A nanobody against a BrnT family toxin

The surface this nanobody covers combines the target's C-terminal helix and tail, a neighbouring strand and loop, and a small acidic patch. The target is a BrnT family toxin from Burkholderiaceae. Nothing here is measured in a lab: the structures are predicted, and each outcome is computed from them.

The target sequence is: MRISFDPGKDVANNVKHGISLAMAAEIDWSDVMARPDTRSDYRELREIGFGFIGDRLYCVVFTQRGETFHVISLRKANMREVQDYAASY

The starting nanobody is: EVQLVESGGGLVQAGGSLGLSCSASGLAVSSASTGWYRQAPGKQREFVARIFRRGTIVYADTVKGRFTISRDNAKNTVYLQMNSLKPEDTAVYYCSSRAGSGEEYWGQGTLVTVSS

Predicted structure:
């Protein structure tokens, strides 16, 4: 699994969430459940996914570029999102 | 061939306890995410509890504090201990396991009836 990200987005994500986008490489992508992000740019499909780093569920916004996942944002999932993930898995 | 077989269902009085088992063959529960679901007559199937491959556990709010999911890798079995049972817990209980990308398997179900 290859991860890329824009350095400017990484700085912004770290300011907002205290998390580097580089941490997306630690996600267990084999368990990620994703859906299209309809709030985003129509020229490139973004996806909202949920996946674990260790015992903690994270929400990752990304776009697939060939064999690379280009990560746009990364944050911890809230309690409702954890419940929905487990129920829909 | 993968098979999941639920067992332990039966009739129990309200306030009682019952333990369910989900025995797997052809799939290692240590490498899978296994969940329990239930369906009462005429109702939609609802999530009960899940134990993920890495051991993280999530419960539905309706059973939290009363039900406990656990996994025995040596016996290749996932358990659901149900305590403080209520008539509203009456349903057919199913286990489901997912290993790797997108391979989902279901058991046949076991009936739990909780009487007042």
């Amino acid at each position: 699994m290859r991860i890329s990200f824009d350095p400017g987005k990484d700085v912004a994500n770290n300011v907002k969430h205290g998390i580097s986008l580089a941490m997306a490489a630690e996600i267990d992508w084999s368990d990620v459940m994703a859906r299209p992000d309809t709030r985003s740019d129509y020229r490139e499909l973004r996806e909202i996914g949920f996946g674990f780093i260790g015992d903690r569920l994270y929400c990752v916004v990304f776009t697939q570029r060939g064999e690379t996942f280009h990560v746009i944002s990364l944050r911890k999932a809230n309690m409702r999102e954890v419940q929905d993930y487990a129920a829909s898995y | 061939e993968v098979q999941l077989v639920e067992s332990g269902g039966g009739l129990v009085q309200a306030g009682g306890s019952l333990g369910l088992s989900c025995s797997a063959s052809g799939l290692a529960v240590s490498s899978a995410s296994t969940g329990w679901y239930r369906q009462a007559p005429g109702k939609q199937r609802e999530f009960v509890a899940r134990i993920f491959r890495r051991g993280t556990i999530v419960y539905a709010d309706t059973v939290k504090g009363r039900f406990t999911i656990s996994r025995d890798n040596a016996k290749n079995t996932v358990y659901l201990q149900m305590n403080s049972l209520k008539p509203e817990d009456t349903a057919v209980y199913y286990c489901s396991s997912r290993a790797g990308s997108g391979e989902e398997y279901w058991g046949q179900g076991t009936l739990v009836t909780v009487s007042s």

Numbering runs sequentially along each chain, with no antibody scheme. Every change is in the binder, and each design is compared with the parent sequence, the best one so far.

We begin with serine 33 to leucine and threonine 56 to isoleucine. Ser33, in CDR1, rests against the target's Tyr89, while Thr56, in CDR2, touches target Phe52 and hydrogen-bonds to target Asp55. Predicted affinity is far lower, so the parent sequence stays. No reliable complex emerges, and either crowding or the lost hydroxyls could be responsible.

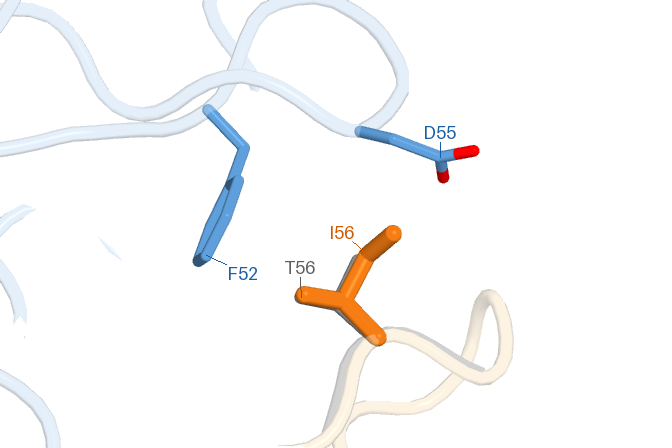
Threonine 56 to isoleucine near target Phe52 and Asp55, with the old side chain gray, the new one orange and the target blue. Throughout, dashed lines are the polar contacts of just the one model drawn; the text goes by what most predictions agree on, which may be fewer bonds.

Next, threonine 56 to isoleucine is paired with phenylalanine 52 to tyrosine. The binder's Phe52, in CDR2, nestles among the target's own Phe52, Tyr85, Ala86 and Tyr89. This design ranks far worse and is dropped. Its placement is uncertain, and the pairing hides what each change costs.

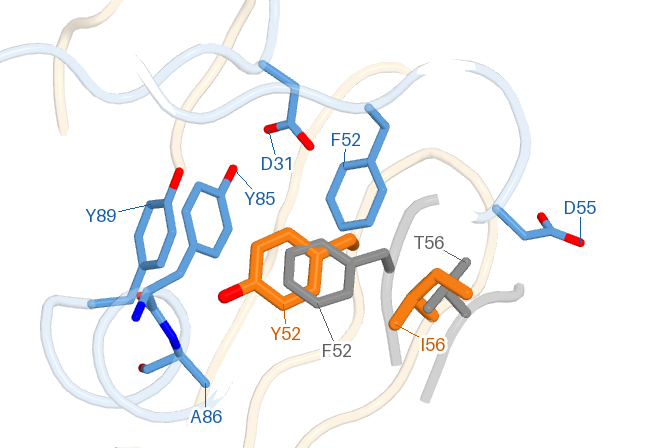
Phenylalanine 52 to tyrosine and threonine 56 to isoleucine, with target Phe52, Asp55, Tyr85 and Tyr89.

Now take threonine 56 to glutamine, altering only the residue that meets target Phe52 and Asp55. The calculation favors it, and it becomes the parent sequence. Gln56 still lies against target Phe52, but its hydrogen bond goes to the backbone of target Gly54. A longer polar side chain may reach this loop more comfortably.

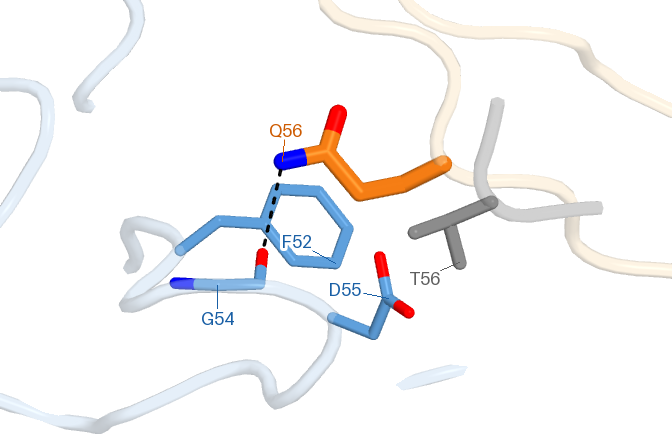
Threonine 56 to glutamine, with target Phe52, Gly54 and Asp55.

Phenylalanine 52 to glutamine comes with arginine 98 to asparagine. Both original residues touch the target's Tyr89, Arg98 doing so from CDR3. The pair is strongly disfavored and discarded. With no dependable structure, we can only suspect that smaller polar groups cover the target's aromatic rings poorly.

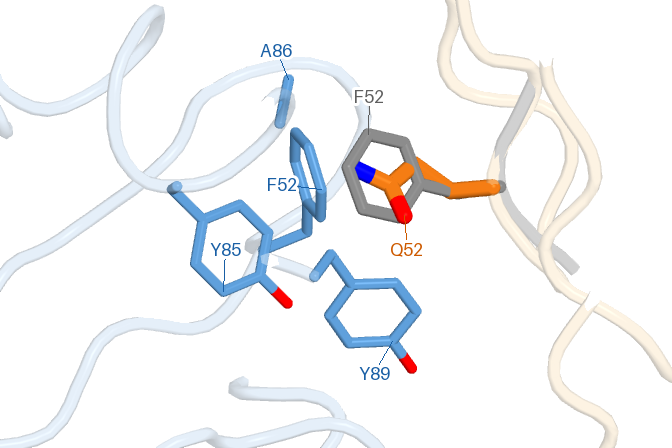
Phenylalanine 52 to glutamine, with target Phe52, Tyr85, Ala86 and Tyr89.

Consider phenylalanine 52 to leucine, in that aromatic cluster, with tyrosine 59 to histidine. The binder's Tyr59, in CDR2, hydrogen-bonds through its backbone to target Gln83. Predicted affinity is much lower, and we keep the parent sequence. The model cannot settle on an arrangement, leaving the cause open.

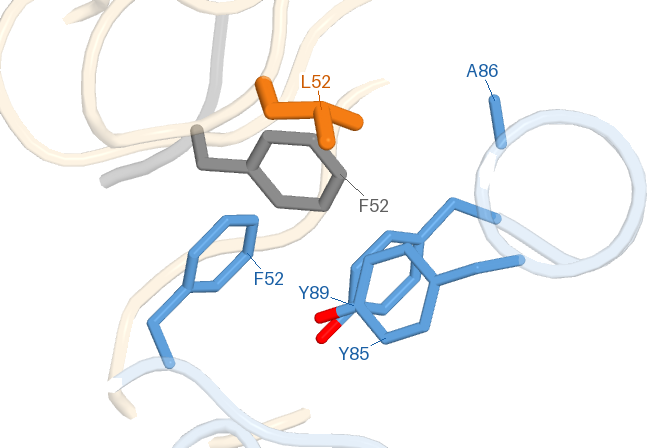
Phenylalanine 52 to leucine among target Phe52, Tyr85, Ala86 and Tyr89.

Phenylalanine 52 to leucine then appears alone, replacing the ring that meets target Phe52, Tyr85, Ala86 and Tyr89. It ranks far worse and is set aside. This change suffices to lose a credible complex. Leucine is hydrophobic too, so the site probably needs the ring's size and flat shape.

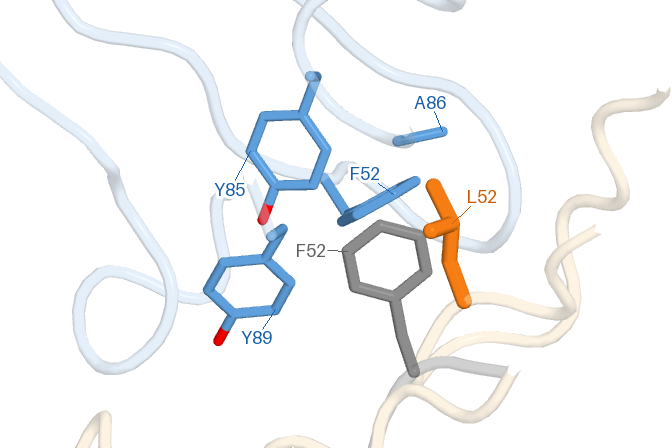
The single change phenylalanine 52 to leucine, with target Phe52, Tyr85, Ala86 and Tyr89.

We turn to arginine 54 to asparagine in CDR2, where the arginine lies against target Asp28 and forms a salt bridge with it. The calculation strongly disfavors this, so Arg54 stays. Asn54 hydrogen-bonds to the backbone of target Gly54, and the binder's Gln56 loses its own bond there. A short, neutral amide apparently cannot replace the charge pairing.

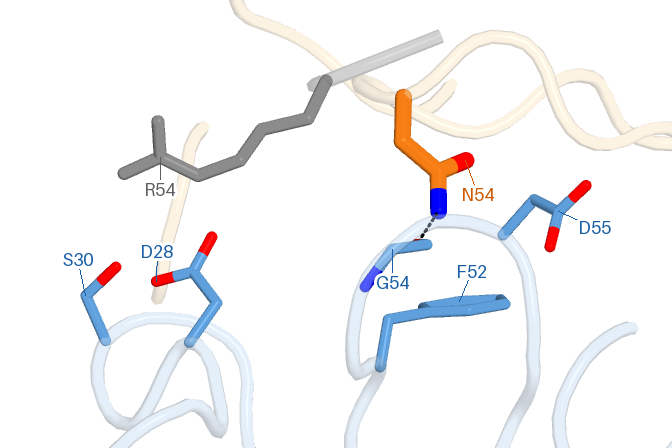
Arginine 54 to asparagine, with target Asp28, Ser30, Phe52, Gly54 and Asp55.

Another design combines serine 31 to threonine with tyrosine 59 to valine. Ser31, in CDR1, has no steady partner, and Tyr59 holds target Gln83 through its backbone. Predicted affinity is higher, and both changes enter the parent sequence. Thr31 remains without a lasting contact, Val59 keeps the backbone bond, and the binder's Asp61 now touches target Gln83 and hydrogen-bonds to it through the backbone. This stretch may sit more snugly, though neither change can be credited alone.

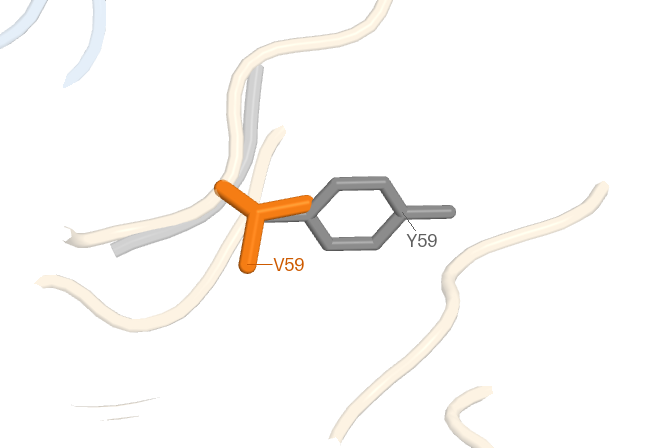
Tyrosine 59 to valine, with no target residue close enough to be drawn.

Here is phenylalanine 52 to tyrosine by itself, adding a hydroxyl to the ring that faces target Phe52, Tyr85, Ala86 and Tyr89. The design ranks far worse and goes no further. No trustworthy complex is found. Perhaps the cluster has no room for the hydroxyl, or no partner for it.

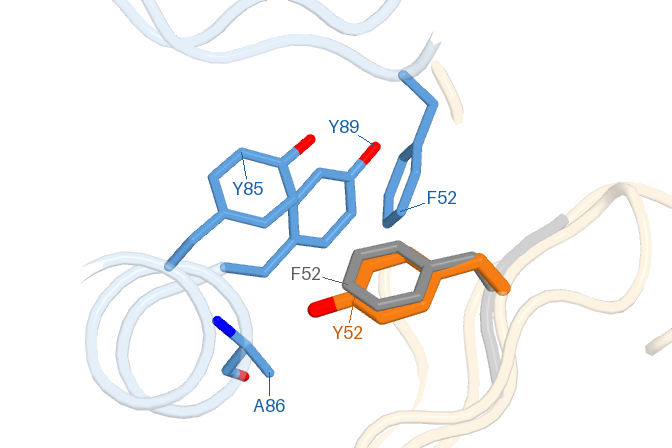
Phenylalanine 52 to tyrosine, with target Phe52, Tyr85, Ala86 and Tyr89.

Glutamine 56 to valine is joined by valine 58 to leucine. Gln56 contacts target Phe52 and Gly54, while Val58 sits on the helix at target Val82 and Ala86. Predicted affinity is far lower, so neither is kept. The binder's position is unresolved; a lost hydrogen bond and extra bulk against the helix are both plausible causes.

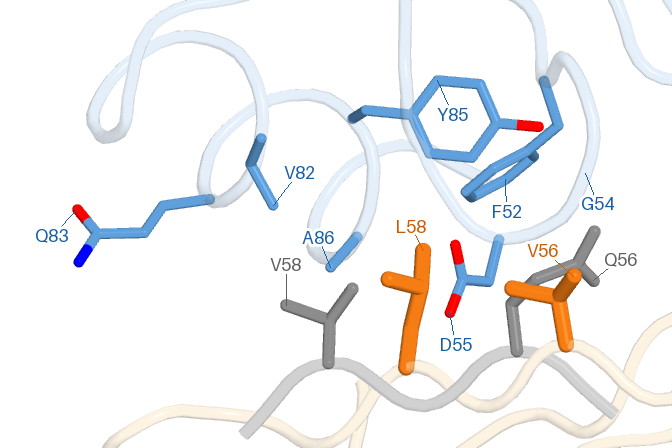
Glutamine 56 to valine and valine 58 to leucine, with target Phe52, Gly54, Val82 and Ala86.

Next come arginine 50 to threonine and arginine 98 to tyrosine. Arg50, in CDR2, hydrogen-bonds to the backbone of target Ala86 and leans on that residue and on target Tyr89, which Arg98 also touches. The calculation heavily disfavors the pair, and both arginines remain. There is no firm structure to inspect, but threonine is probably too short for Arg50's role.

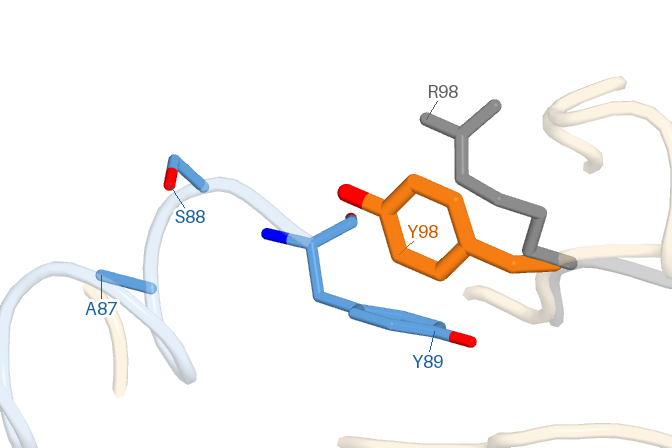
Arginine 98 to tyrosine, with target Ala87, Ser88 and Tyr89.

Arginine 50 to leucine and phenylalanine 52 to valine alter two residues that share target Ala86 and Tyr89. This ranks far worse and is discarded. No convincing complex forms in the model. Leucine cannot donate a side-chain hydrogen bond, and valine presumably fills too little of the aromatic site.

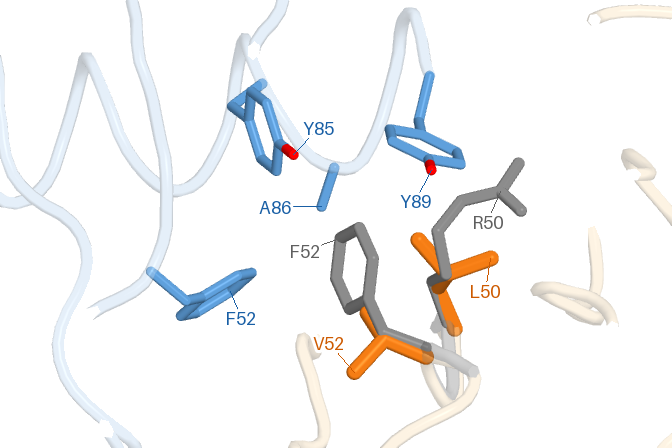
Arginine 50 to leucine and phenylalanine 52 to valine, with target Phe52, Tyr85, Ala86 and Tyr89.

Phenylalanine 52 to leucine returns, in the aromatic cluster, alongside arginine 53 to lysine. Arg53 forms salt bridges with target Asp28 and Asp31 and a hydrogen bond with target Ser30. Predicted affinity is much lower, and the parent sequence holds. The placement is unreliable, as it is with Leu52 alone, so we learn little about lysine.

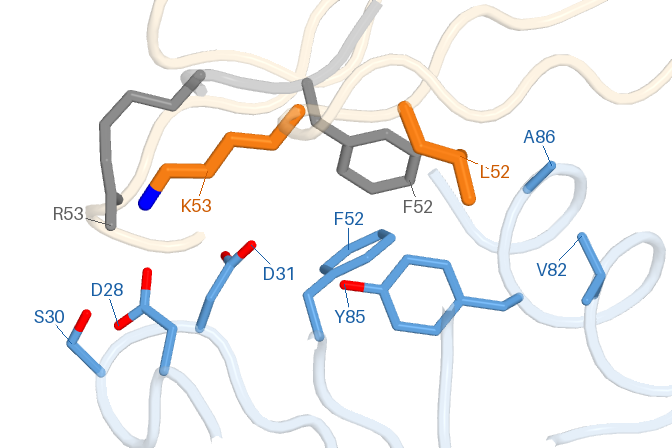
Phenylalanine 52 to leucine and arginine 53 to lysine, with target Asp28, Ser30, Asp31, Phe52 and Tyr85.

Now we have arginine 50 to histidine and glutamine 56 to phenylalanine. The old side chains hydrogen-bond to the target backbone at Ala86 and Gly54, respectively. The design is strongly disfavored and left behind. Its geometry is uncertain, though losing both polar anchors could explain the result.

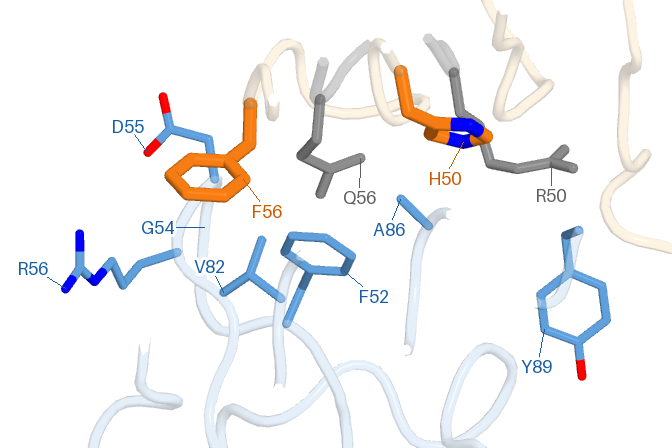
Arginine 50 to histidine and glutamine 56 to phenylalanine, with target Phe52, Gly54, Ala86 and Tyr89.

In CDR3, we take serine 101 to threonine and glutamate 104 to leucine. Neither original residue steadily touches the target. This design ranks better and becomes the parent sequence. Thr101 rests on target Asp31 and Met33, while Leu104 only grazes target Tyr89. The binder's Gly100 gains a backbone hydrogen bond to that tyrosine, and its Tyr37 now presses on target Ala87. Threonine's added methyl and the removal of a negative charge may each help the loop settle.

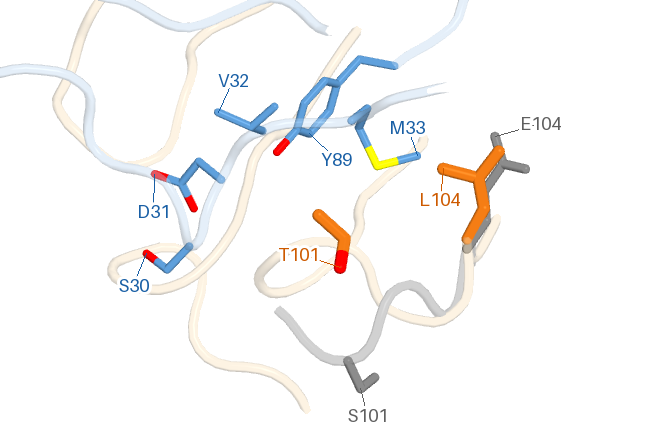
Serine 101 to threonine and glutamate 104 to leucine, with target Asp31, Met33 and Tyr89.

Valine 59 to alanine and glycine 100 to leucine change residues whose backbones bond to target Gln83 and Tyr89, respectively. Predicted affinity is lower, so the parent sequence stands. Ala59 keeps its bond, but Leu100 has no steady contact, and Thr101 loses target Asp31 and Met33. That pattern suggests the loop needs glycine's flexibility or small size, although the change is not isolated.

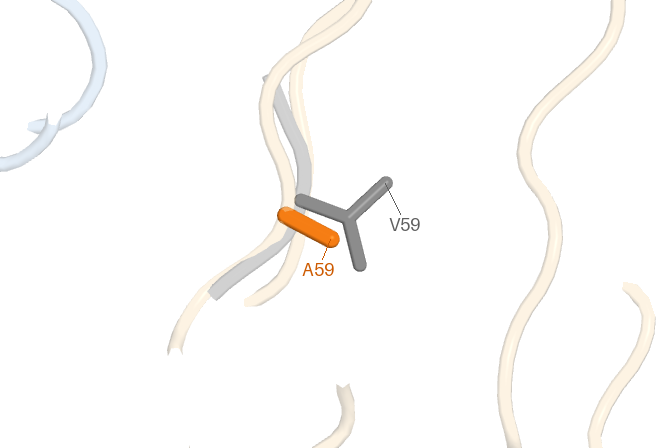
Valine 59 to alanine, with no target residue near enough to be drawn.

Arginine 50 to asparagine accompanies glycine 100 to serine. Both old residues contact target Tyr89, and Arg50 also holds target Ala86. The design ranks far worse and is not kept. The model offers no secure placement; asparagine may fall short of the helix, or serine may disturb CDR3.

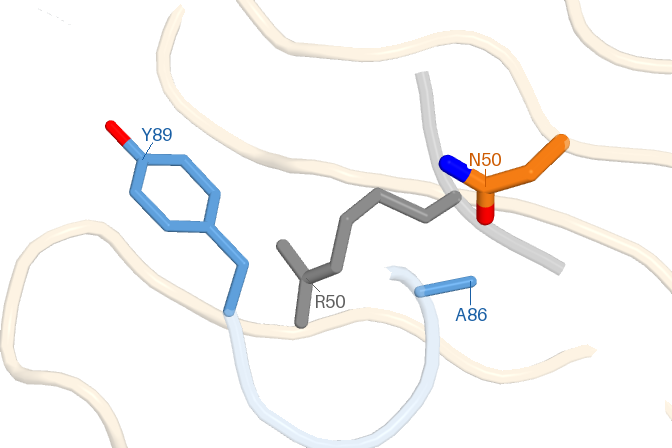
Arginine 50 to asparagine, with target Ala86 and Tyr89.

Then there is serine 33 to glycine with arginine 50 to valine. Both original side chains lie against target Tyr89, with Arg50 also bonding to target Ala86. The calculation strongly disfavors this, leaving the parent sequence unchanged. No dependable complex results, possibly because shrinking both residues uncovers the target's tyrosine.

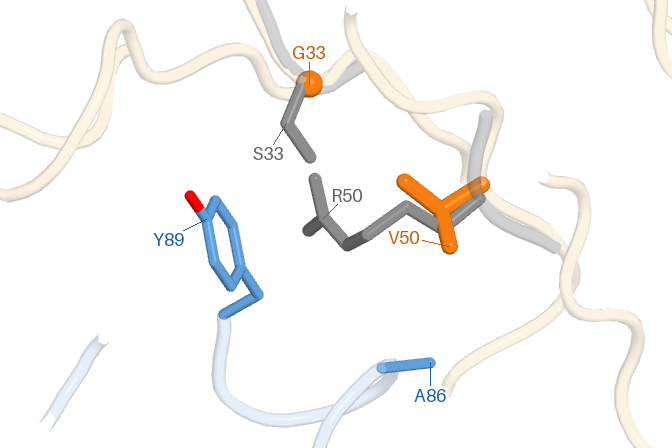
Serine 33 to glycine and arginine 50 to valine, with target Ala86 and Tyr89.

The best design overall carries serine 31 to threonine, threonine 56 to glutamine, tyrosine 59 to valine, serine 101 to threonine and glutamate 104 to leucine. It ranks far better than the start, with a confidently predicted interface.

Its sequence is: EVQLVESGGGLVQAGGSLGLSCSASGLAVSTASTGWYRQAPGKQREFVARIFRRGQIVVADTVKGRFTISRDNAKNTVYLQMNSLKPEDTAVYYCSSRAGTGELYWGQGTLVTVSS

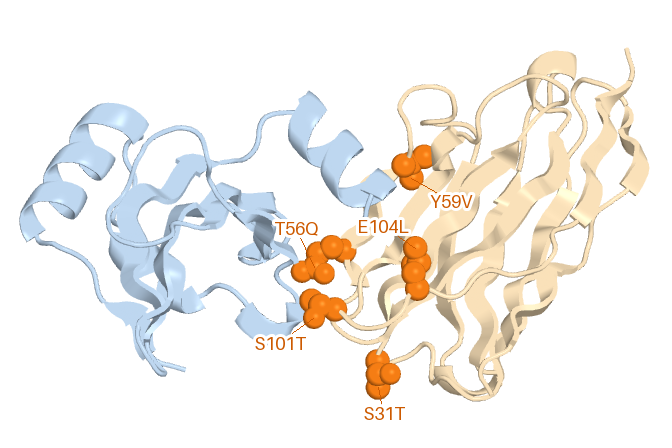
The final complex, with the target pale blue, the binder pale orange and the side chains that differ from the start as orange spheres.

So what does this target want? The predictions favor phenylalanine at binder position 52, among target Phe52, Tyr85, Ala86 and Tyr89, and arginine at 54, paired with target Asp28. They prefer glutamine to threonine at 56, reaching the target's Gly54 backbone. The favored design also keeps Arg53 at the acidic patch, Arg50, Tyr37, Phe47 and Val58 along the helix, and Ser33 and Arg98 against target Tyr89, though none of these is tested alone. At binder position 59 the contact is through the backbone, and in CDR3 the predictions favor a compact Gly100 and Thr101, accompanied by Leu104.

The clearest things to avoid, by these calculations, are leucine or tyrosine at binder position 52 and trading the charge at 54 for asparagine. Replacing Arg50 or Gly100, or putting a hydrophobic side chain at 56, is also disfavored every time, but always in company with another change.